# Nanobody substitutions against a Bacillaceae DUF3889 protein

The target is a DUF3889 domain-containing protein from Bacillaceae.

Target sequence, possibly one domain of the protein: MSSTTFLHTAHAAPQVKPTPSYAKWSRIAIKETKKRYPMGQVTDFLYLGKAKENGDKVERFKLIVRDRGKELGVLVYVHVDPKTDTLKNIAFMETRP

Starting nanobody, numbered sequentially like the target: EVQLVESGGGLVQPGGSLRLSCAASGFTFSSYSMSWVRQAPGKGLEWIGRITESGSTSYNPSLQSLVTISRDNSKNTLYLQMNSLRAEDTATYYCARSSKLFDDAPAYWGQGTTVTVSS

Co-folded model of the target and the binder:
Amino acid sequence: MSSTTFLHTAHAAPQVKPTPSYAKWSRIAIKETKKRYPMGQVTDFLYLGKAKENGDKVERFKLIVRDRGKELGVLVYVHVDPKTDTLKNIAFMETRP
Amino acid sequence: EVQLVESGGGLVQPGGSLRLSCAASGFTFSSYSMSWVRQAPGKGLEWIGRITESGSTSYNPSLQSLVTISRDNSKNTLYLQMNSLRAEDTATYYCARSSKLFDDAPAYWGQGTTVTVSS
């Protein structure tokens, strides 16, 4: 695996580009989901972009939690204070995997 | 390098049907689950559905009667069939590869293809 291809993978796709701005929030989403589902394993995630809600930045993720051979989808909404870039709240909603 | 390229978008009349394609390259396509997502003008991203490596599908309940996801691993291609299209289905449609558990690894999304449903 070429670890030196960041330049190739950091291309100009306009709608989705790996960005540092969601990376800390995805780690938080994964960590908190593991706490909420201690018997499950987080296997996959998908970043669903950010939204605004009541002045907050909401970073949205869909995670896959596998538990005893079954998959569960979990929407994880990370509410962030945009002025301070700090966590305010995390909301979870179970969904299809 | 990982690339996902959507195609098949365009103008379609209400009630019409359209099949979108996503050509994948730069990774072992058959080893990853894949999703379709969309973004209507001025709206956030909406997850449409997911297809696993083995072909099992799961859909957003609000859309499941309108859409079908399939894949052809021999062609490295993901498909989205849409039927009974309505004006509210106007959006840019993206295919996305699910990220495995990792730290700071990038999400892989295509550039999108635009579908306009209008009389």

All structures and effects described here are computed predictions, not measurements.

## Round 1: S98A

What happens when S98, in the binder's CDR3 loop, loses its hydroxyl? S98A is disfavored by the calculation. The serine rests against target D44, whereas the alanine variant has no reliable placement on the target, so its contacts cannot explain the loss. The starting design remains the running best.

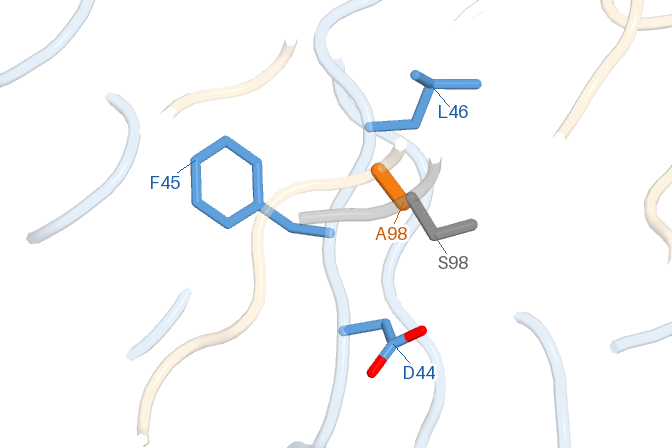
S98A near target D44, F45 and L46, with the old side chain gray, the new one orange and target residues blue. Throughout, dashed lines are the polar contacts of just the one model drawn; only those that persist from model to model count as bonds in the text.

## Round 2: T52Y/S98K/A107L

How do three larger side chains fare in CDR2 and CDR3? T52Y/S98K/A107L is predicted to be very harmful. Beforehand, binder S98 lies against target D44, while T52 and A107 graze target E71 and Y22, respectively. Afterward, the binding arrangement is uncertain. Crowding is plausible, but no single substitution can be blamed.

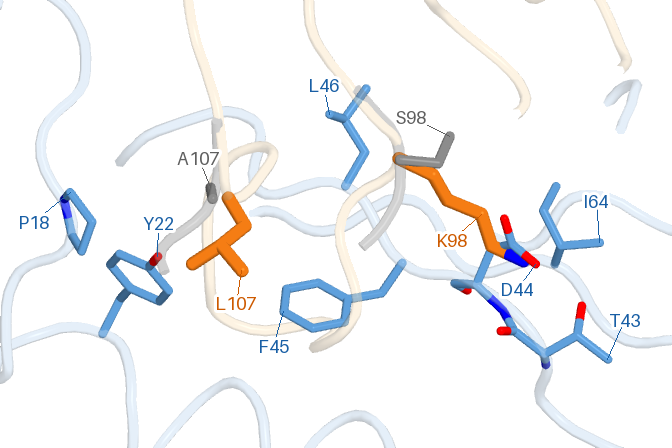
S98K and A107L overlaid on the earlier pose, with target residues including Y22, D44 and L46.

## Round 3: R50G/S98D

What if CDR2 gives up a positive charge and CDR3 gains a negative one? The calculation strongly disfavors R50G/S98D and yields no dependable complex. Binder R50 had formed a salt bridge with target E71, leaned on I64 and hydrogen-bonded to the P97 backbone. Glycine cannot replace that side chain, and an aspartate at 98 may also repel target D44.

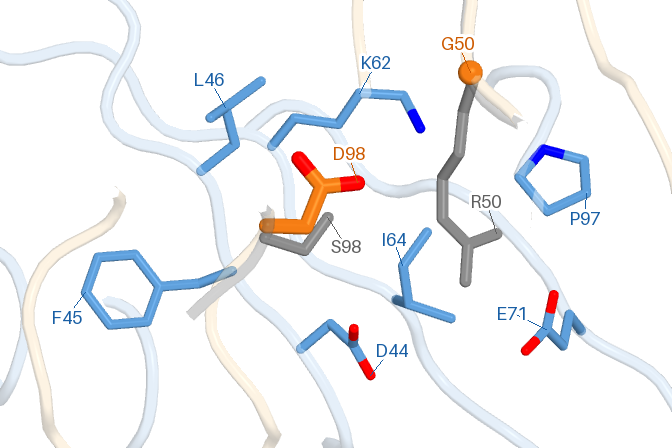
R50G/S98D overlaid on the earlier pose, with target residues including D44, I64, E71 and P97.

## Round 4: S99F/F102V

Does it matter where CDR3 carries a phenylalanine? S99F/F102V is heavily disfavored. Binder S99 had nestled against target F45, the two joined by a backbone hydrogen bond, while F102 had no consistent partner. The variant cannot be placed with confidence. A ring at 99 may obstruct the backbone pairing, though the two substitutions are not tested separately.

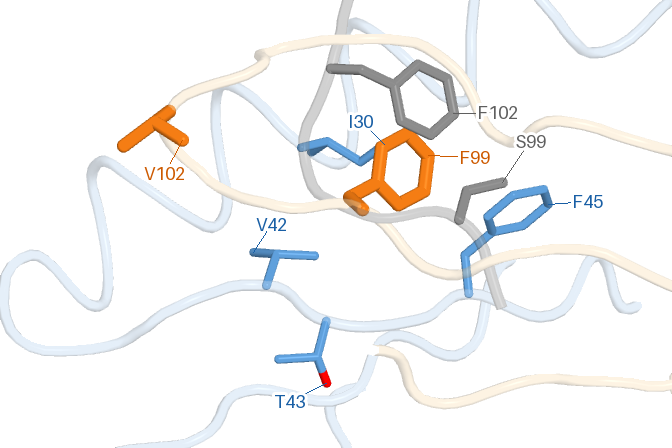
S99F/F102V with target I30, V42, T43 and F45.

## Round 5: F102S/A105G

What comes of shrinking two CDR3 residues? F102S/A105G is predicted to be helpful and becomes the running best. Binder position 102 has no lasting target contact before or after. Position 105 trades a faint touch on target Y22 for one on F45 as the binder repositions. These contacts explain little, although glycine may let the loop adopt a more suitable shape.

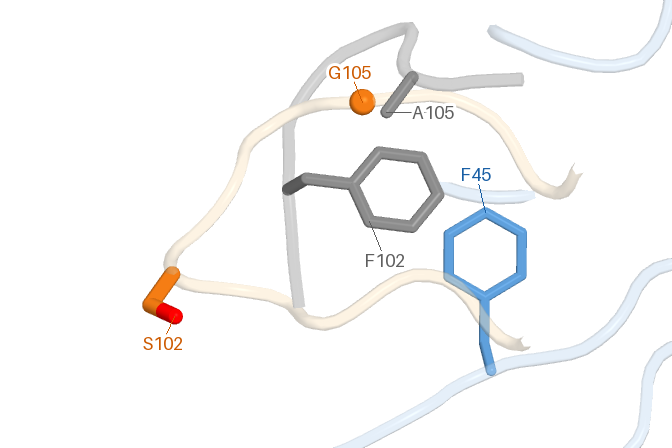
F102S/A105G with target F45.

## Round 6: S58N

Can asparagine stand in for serine in CDR2? S58N is predicted to be very harmful. Binder S58 sits against target P97 and hydrogen-bonds to its backbone, but with asparagine no trustworthy arrangement emerges. Both side chains can form hydrogen bonds, so the likelier problem is size or geometry at the target's C-terminal end.

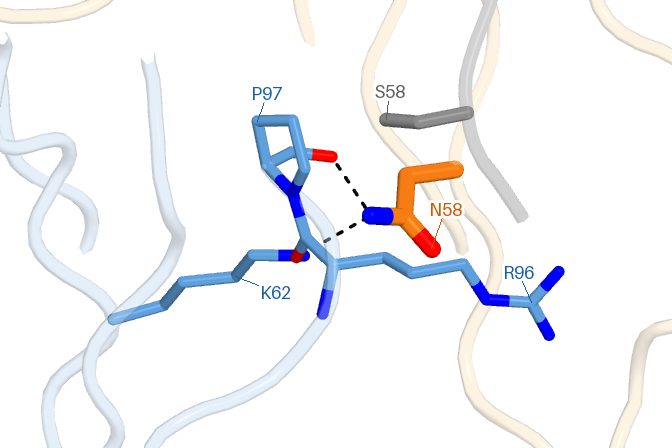
S58N with target K62, R96 and P97.

## Round 7: S98A/D104A

How does the running best respond to two alanines in CDR3? The calculation disfavors S98A/D104A. Binder position 98 still rests against target D44, and position 104 has no persistent contact as either residue. The binder moves on the target, but the contacts offer no clear reason for the decline.

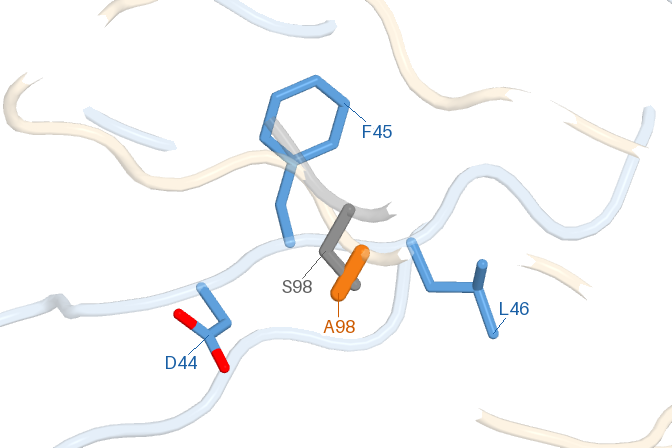
S98A with target D44, F45 and L46.

## Round 8: S54D/D104A/P106F

What if D104A comes with a CDR2 aspartate and a CDR3 phenylalanine? S54D/D104A/P106F is favored by the calculation, and all three substitutions carry forward. Binder P106 only brushed target Y22, whereas F106 settles against target P20 in an adjusted pose. A104 lightly meets target R27, and position 54 still lacks a stable partner. Aromatic rings often pack well on proline, which could contribute, but the gain belongs to the trio.

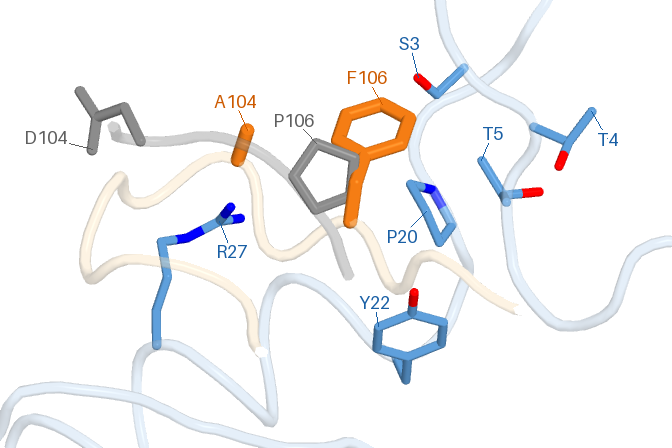
P106F and D104A with target residues including P20, Y22 and R27.

## Round 9: S33Y/A96P/A107R

What do a tyrosine in CDR1 and a proline and arginine in CDR3 bring? S33Y/A96P/A107R is strongly disfavored, leaving the complex unresolved. In the running best, binder S33 hydrogen-bonds to target D44, A96 skims target L46, and A107 makes a backbone hydrogen bond with target Y22. Added bulk could disrupt either bond, and proline could distort the base of CDR3.

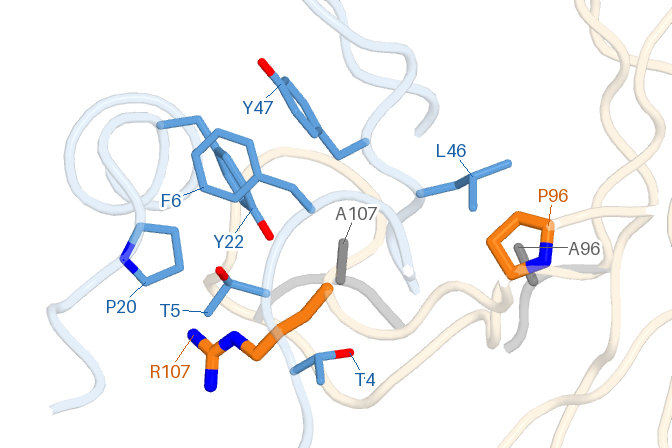
A107R and A96P overlaid on the earlier pose, with target residues including Y22, L46 and Y47.

## Round 10: S98A

How does S98A fare alone in the current background? This time it is predicted to be helpful, and it joins the running best. Binder A98 lies against target D44 just as serine did, while the overall pose changes. That contact does not explain the reversal from rounds 1 and 7. The design differs from the round 7 variant only by S54D/P106F, which suggests that the value of alanine depends on the rest of the binder.

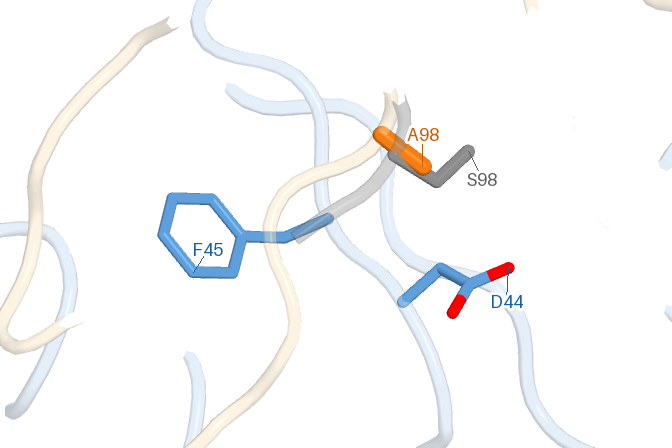
S98A with target D44 and F45.

## Round 11: S33R/R50L

Can the arginine move from CDR2 to CDR1? S33R/R50L is predicted to be highly harmful, with no convincing binding mode. By now, binder R50 forms salt bridges with both target D44 and E71 and lies along I64 and P97, while S33 hydrogen-bonds to D44. Leucine cannot pair with those acids, and an arginine at 33 may be poorly positioned to take over.

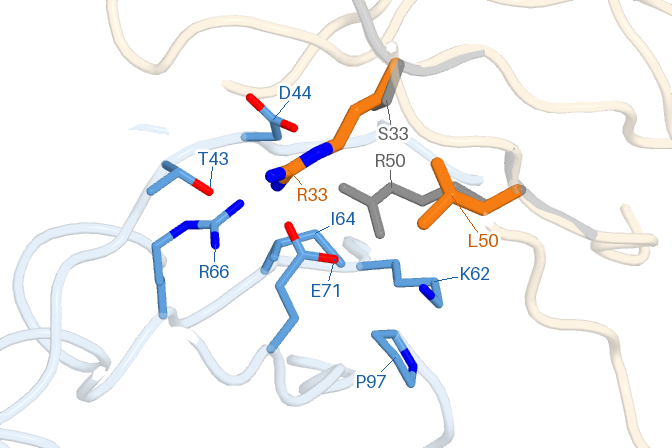
S33R/R50L overlaid on the earlier pose, with target residues including D44, I64, E71 and P97.

## Round 12: S58I/Y59Q/G105Q

What follows from changing two CDR2 neighbors and the CDR3 glycine? The calculation heavily disfavors S58I/Y59Q/G105Q. Binder S58 had contacted target P97, while Y59 and G105 made backbone hydrogen bonds with target R96 and Y22, respectively. The new contacts are too uncertain to read. Extra bulk at 58 would fit round 6 as a cause, though losing glycine may matter too.

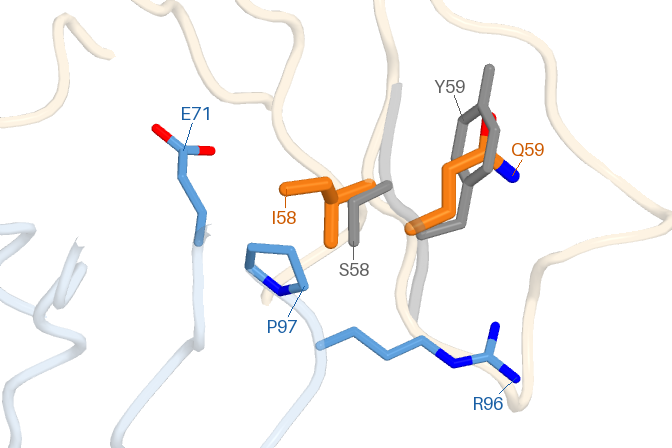
S58I and Y59Q overlaid on the earlier pose, with target E71, R96 and P97.

## Round 13: S33N/G105A

What about modest enlargements in CDR1 and CDR3? S33N/G105A is predicted to be very harmful. Binder N33 keeps the hydrogen bond to target D44, but A105 exchanges glycine's backbone bond with target Y22 for glancing contacts around the nearby helix and F45.

As the pose shifts, binder A104 gains a backbone hydrogen bond with target S26 and contact with F45, while binder R50 loses its D44 salt bridge and its packing against I64. Small substitutions can apparently disturb distant parts of the interface.

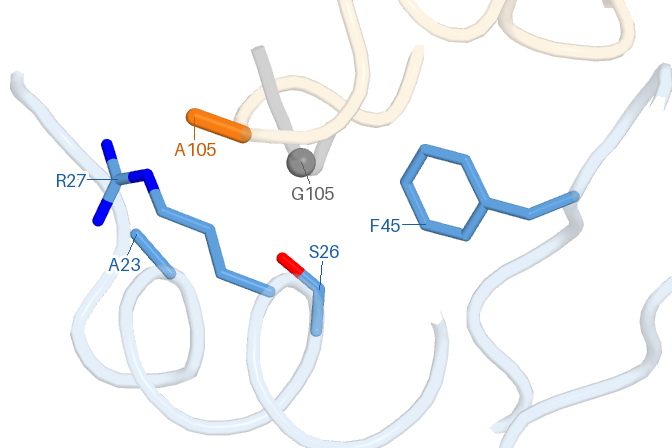
G105A with target A23, S26, R27 and F45.

## Round 14: Y59T

Does CDR2 need a ring at position 59? Y59T is predicted to be harmless but offers no real gain, so the running best keeps tyrosine. The backbone hydrogen bond with target R96 survives a shift in pose. A contact made through the main chain plausibly depends little on the side chain.

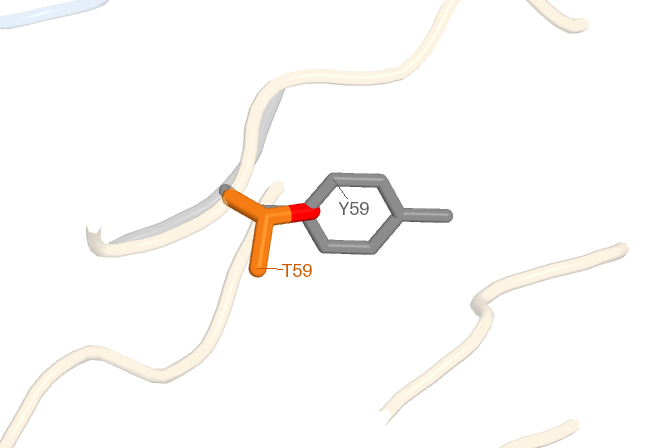
Y59T, with no target residue near enough to be drawn.

## Round 15: S58M

How does a flexible, nonpolar side chain do at CDR2 position 58? S58M is strongly disfavored by the calculation. Serine fits against target P97, whereas the methionine variant finds no well-defined position. Since polar asparagine also fares badly, size seems a better explanation than polarity.

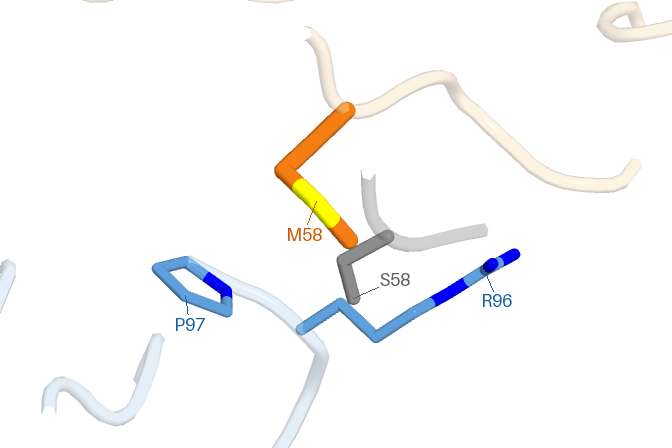
S58M with target R96 and P97.

## Round 16: S35A/S99T

What do two conservative serine replacements do in CDR1 and CDR3? S35A/S99T is predicted to be very harmful. Binder A35 makes fuller contact with target L46 than serine did, and T99 retains both the backbone pairing and the packing with target F45. The contacts do not account for so large a loss.

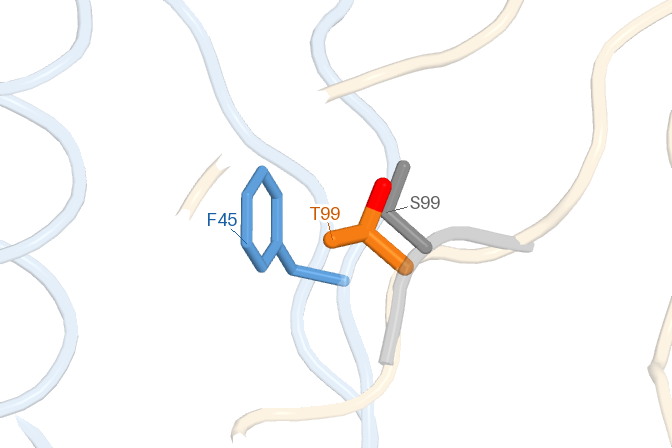
S99T with target F45.

## Round 17: A104W/G105A/F106L

How does CDR3 take three adjacent substitutions? The calculation sharply disfavors A104W/G105A/F106L and gives no credible arrangement. Previously, binder A104 grazed target A23 and R27, G105 made its backbone bond with target Y22, and F106 rested on target P20. Tryptophan may crowd the helix, alanine may restrict the loop, and leucine may fit the proline less well.

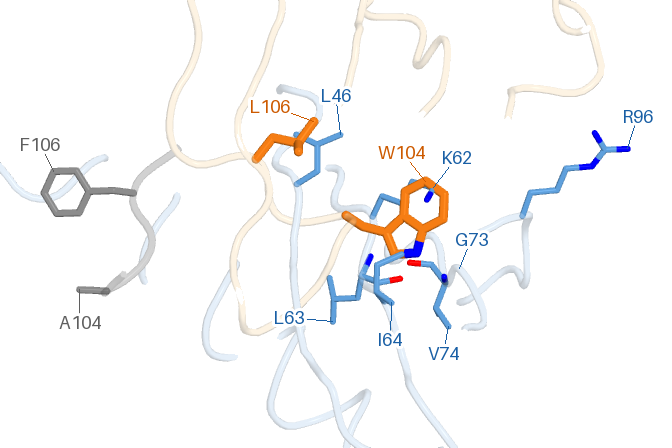
A104W and F106L overlaid on the earlier pose, with target residues including L46, K62, I64 and R96.

## The resulting design: S54D/S98A/F102S/D104A/A105G/P106F

The overall best is the round 10 design, which also carries the substitutions from rounds 5 and 8. It is strongly favored over the start, and its interface is predicted with confidence.

Final sequence: EVQLVESGGGLVQPGGSLRLSCAASGFTFSSYSMSWVRQAPGKGLEWIGRITEDGSTSYNPSLQSLVTISRDNSKNTLYLQMNSLRAEDTATYYCARASKLSDAGFAYWGQGTTVTVSS

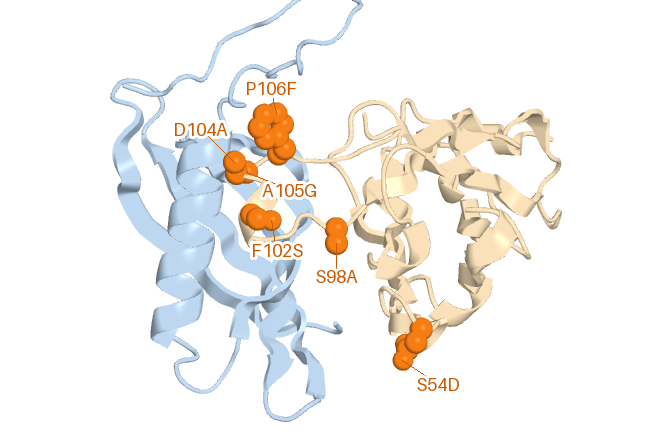
The whole final complex, with the target pale blue, the binder pale orange and side chains that differ from the start as orange spheres.

## What this target wants from a binder

The predictions favor arginine at binder position 50 to pair with target D44 and E71, supported by a small hydrogen-bonding serine at 33. Serine is also preferred at 58, beside target P97. In the framework, binder L45 contacts target L48 and R60, W47 meets target K62, and P61 and Q64 engage target R96. Binder position 59 bonds to R96 as either tyrosine or threonine.

In CDR3, the favored design keeps small residues at 98 and 99 along the target strand bearing D44 and F45, with alanine at 98 preferred only in the later background. Nonpolar L101 covers target I30, and aromatic F106 meets target P20. Small G105 and A107 make backbone bonds with target Y22, and A107 also lies against target Y47.

The predictions argue most directly against enlarging binder position 58. They also disfavor removing R50, replacing G105, or adding bulk at 33, 98, 99 or 107, though those warnings come from substitutions made in combination.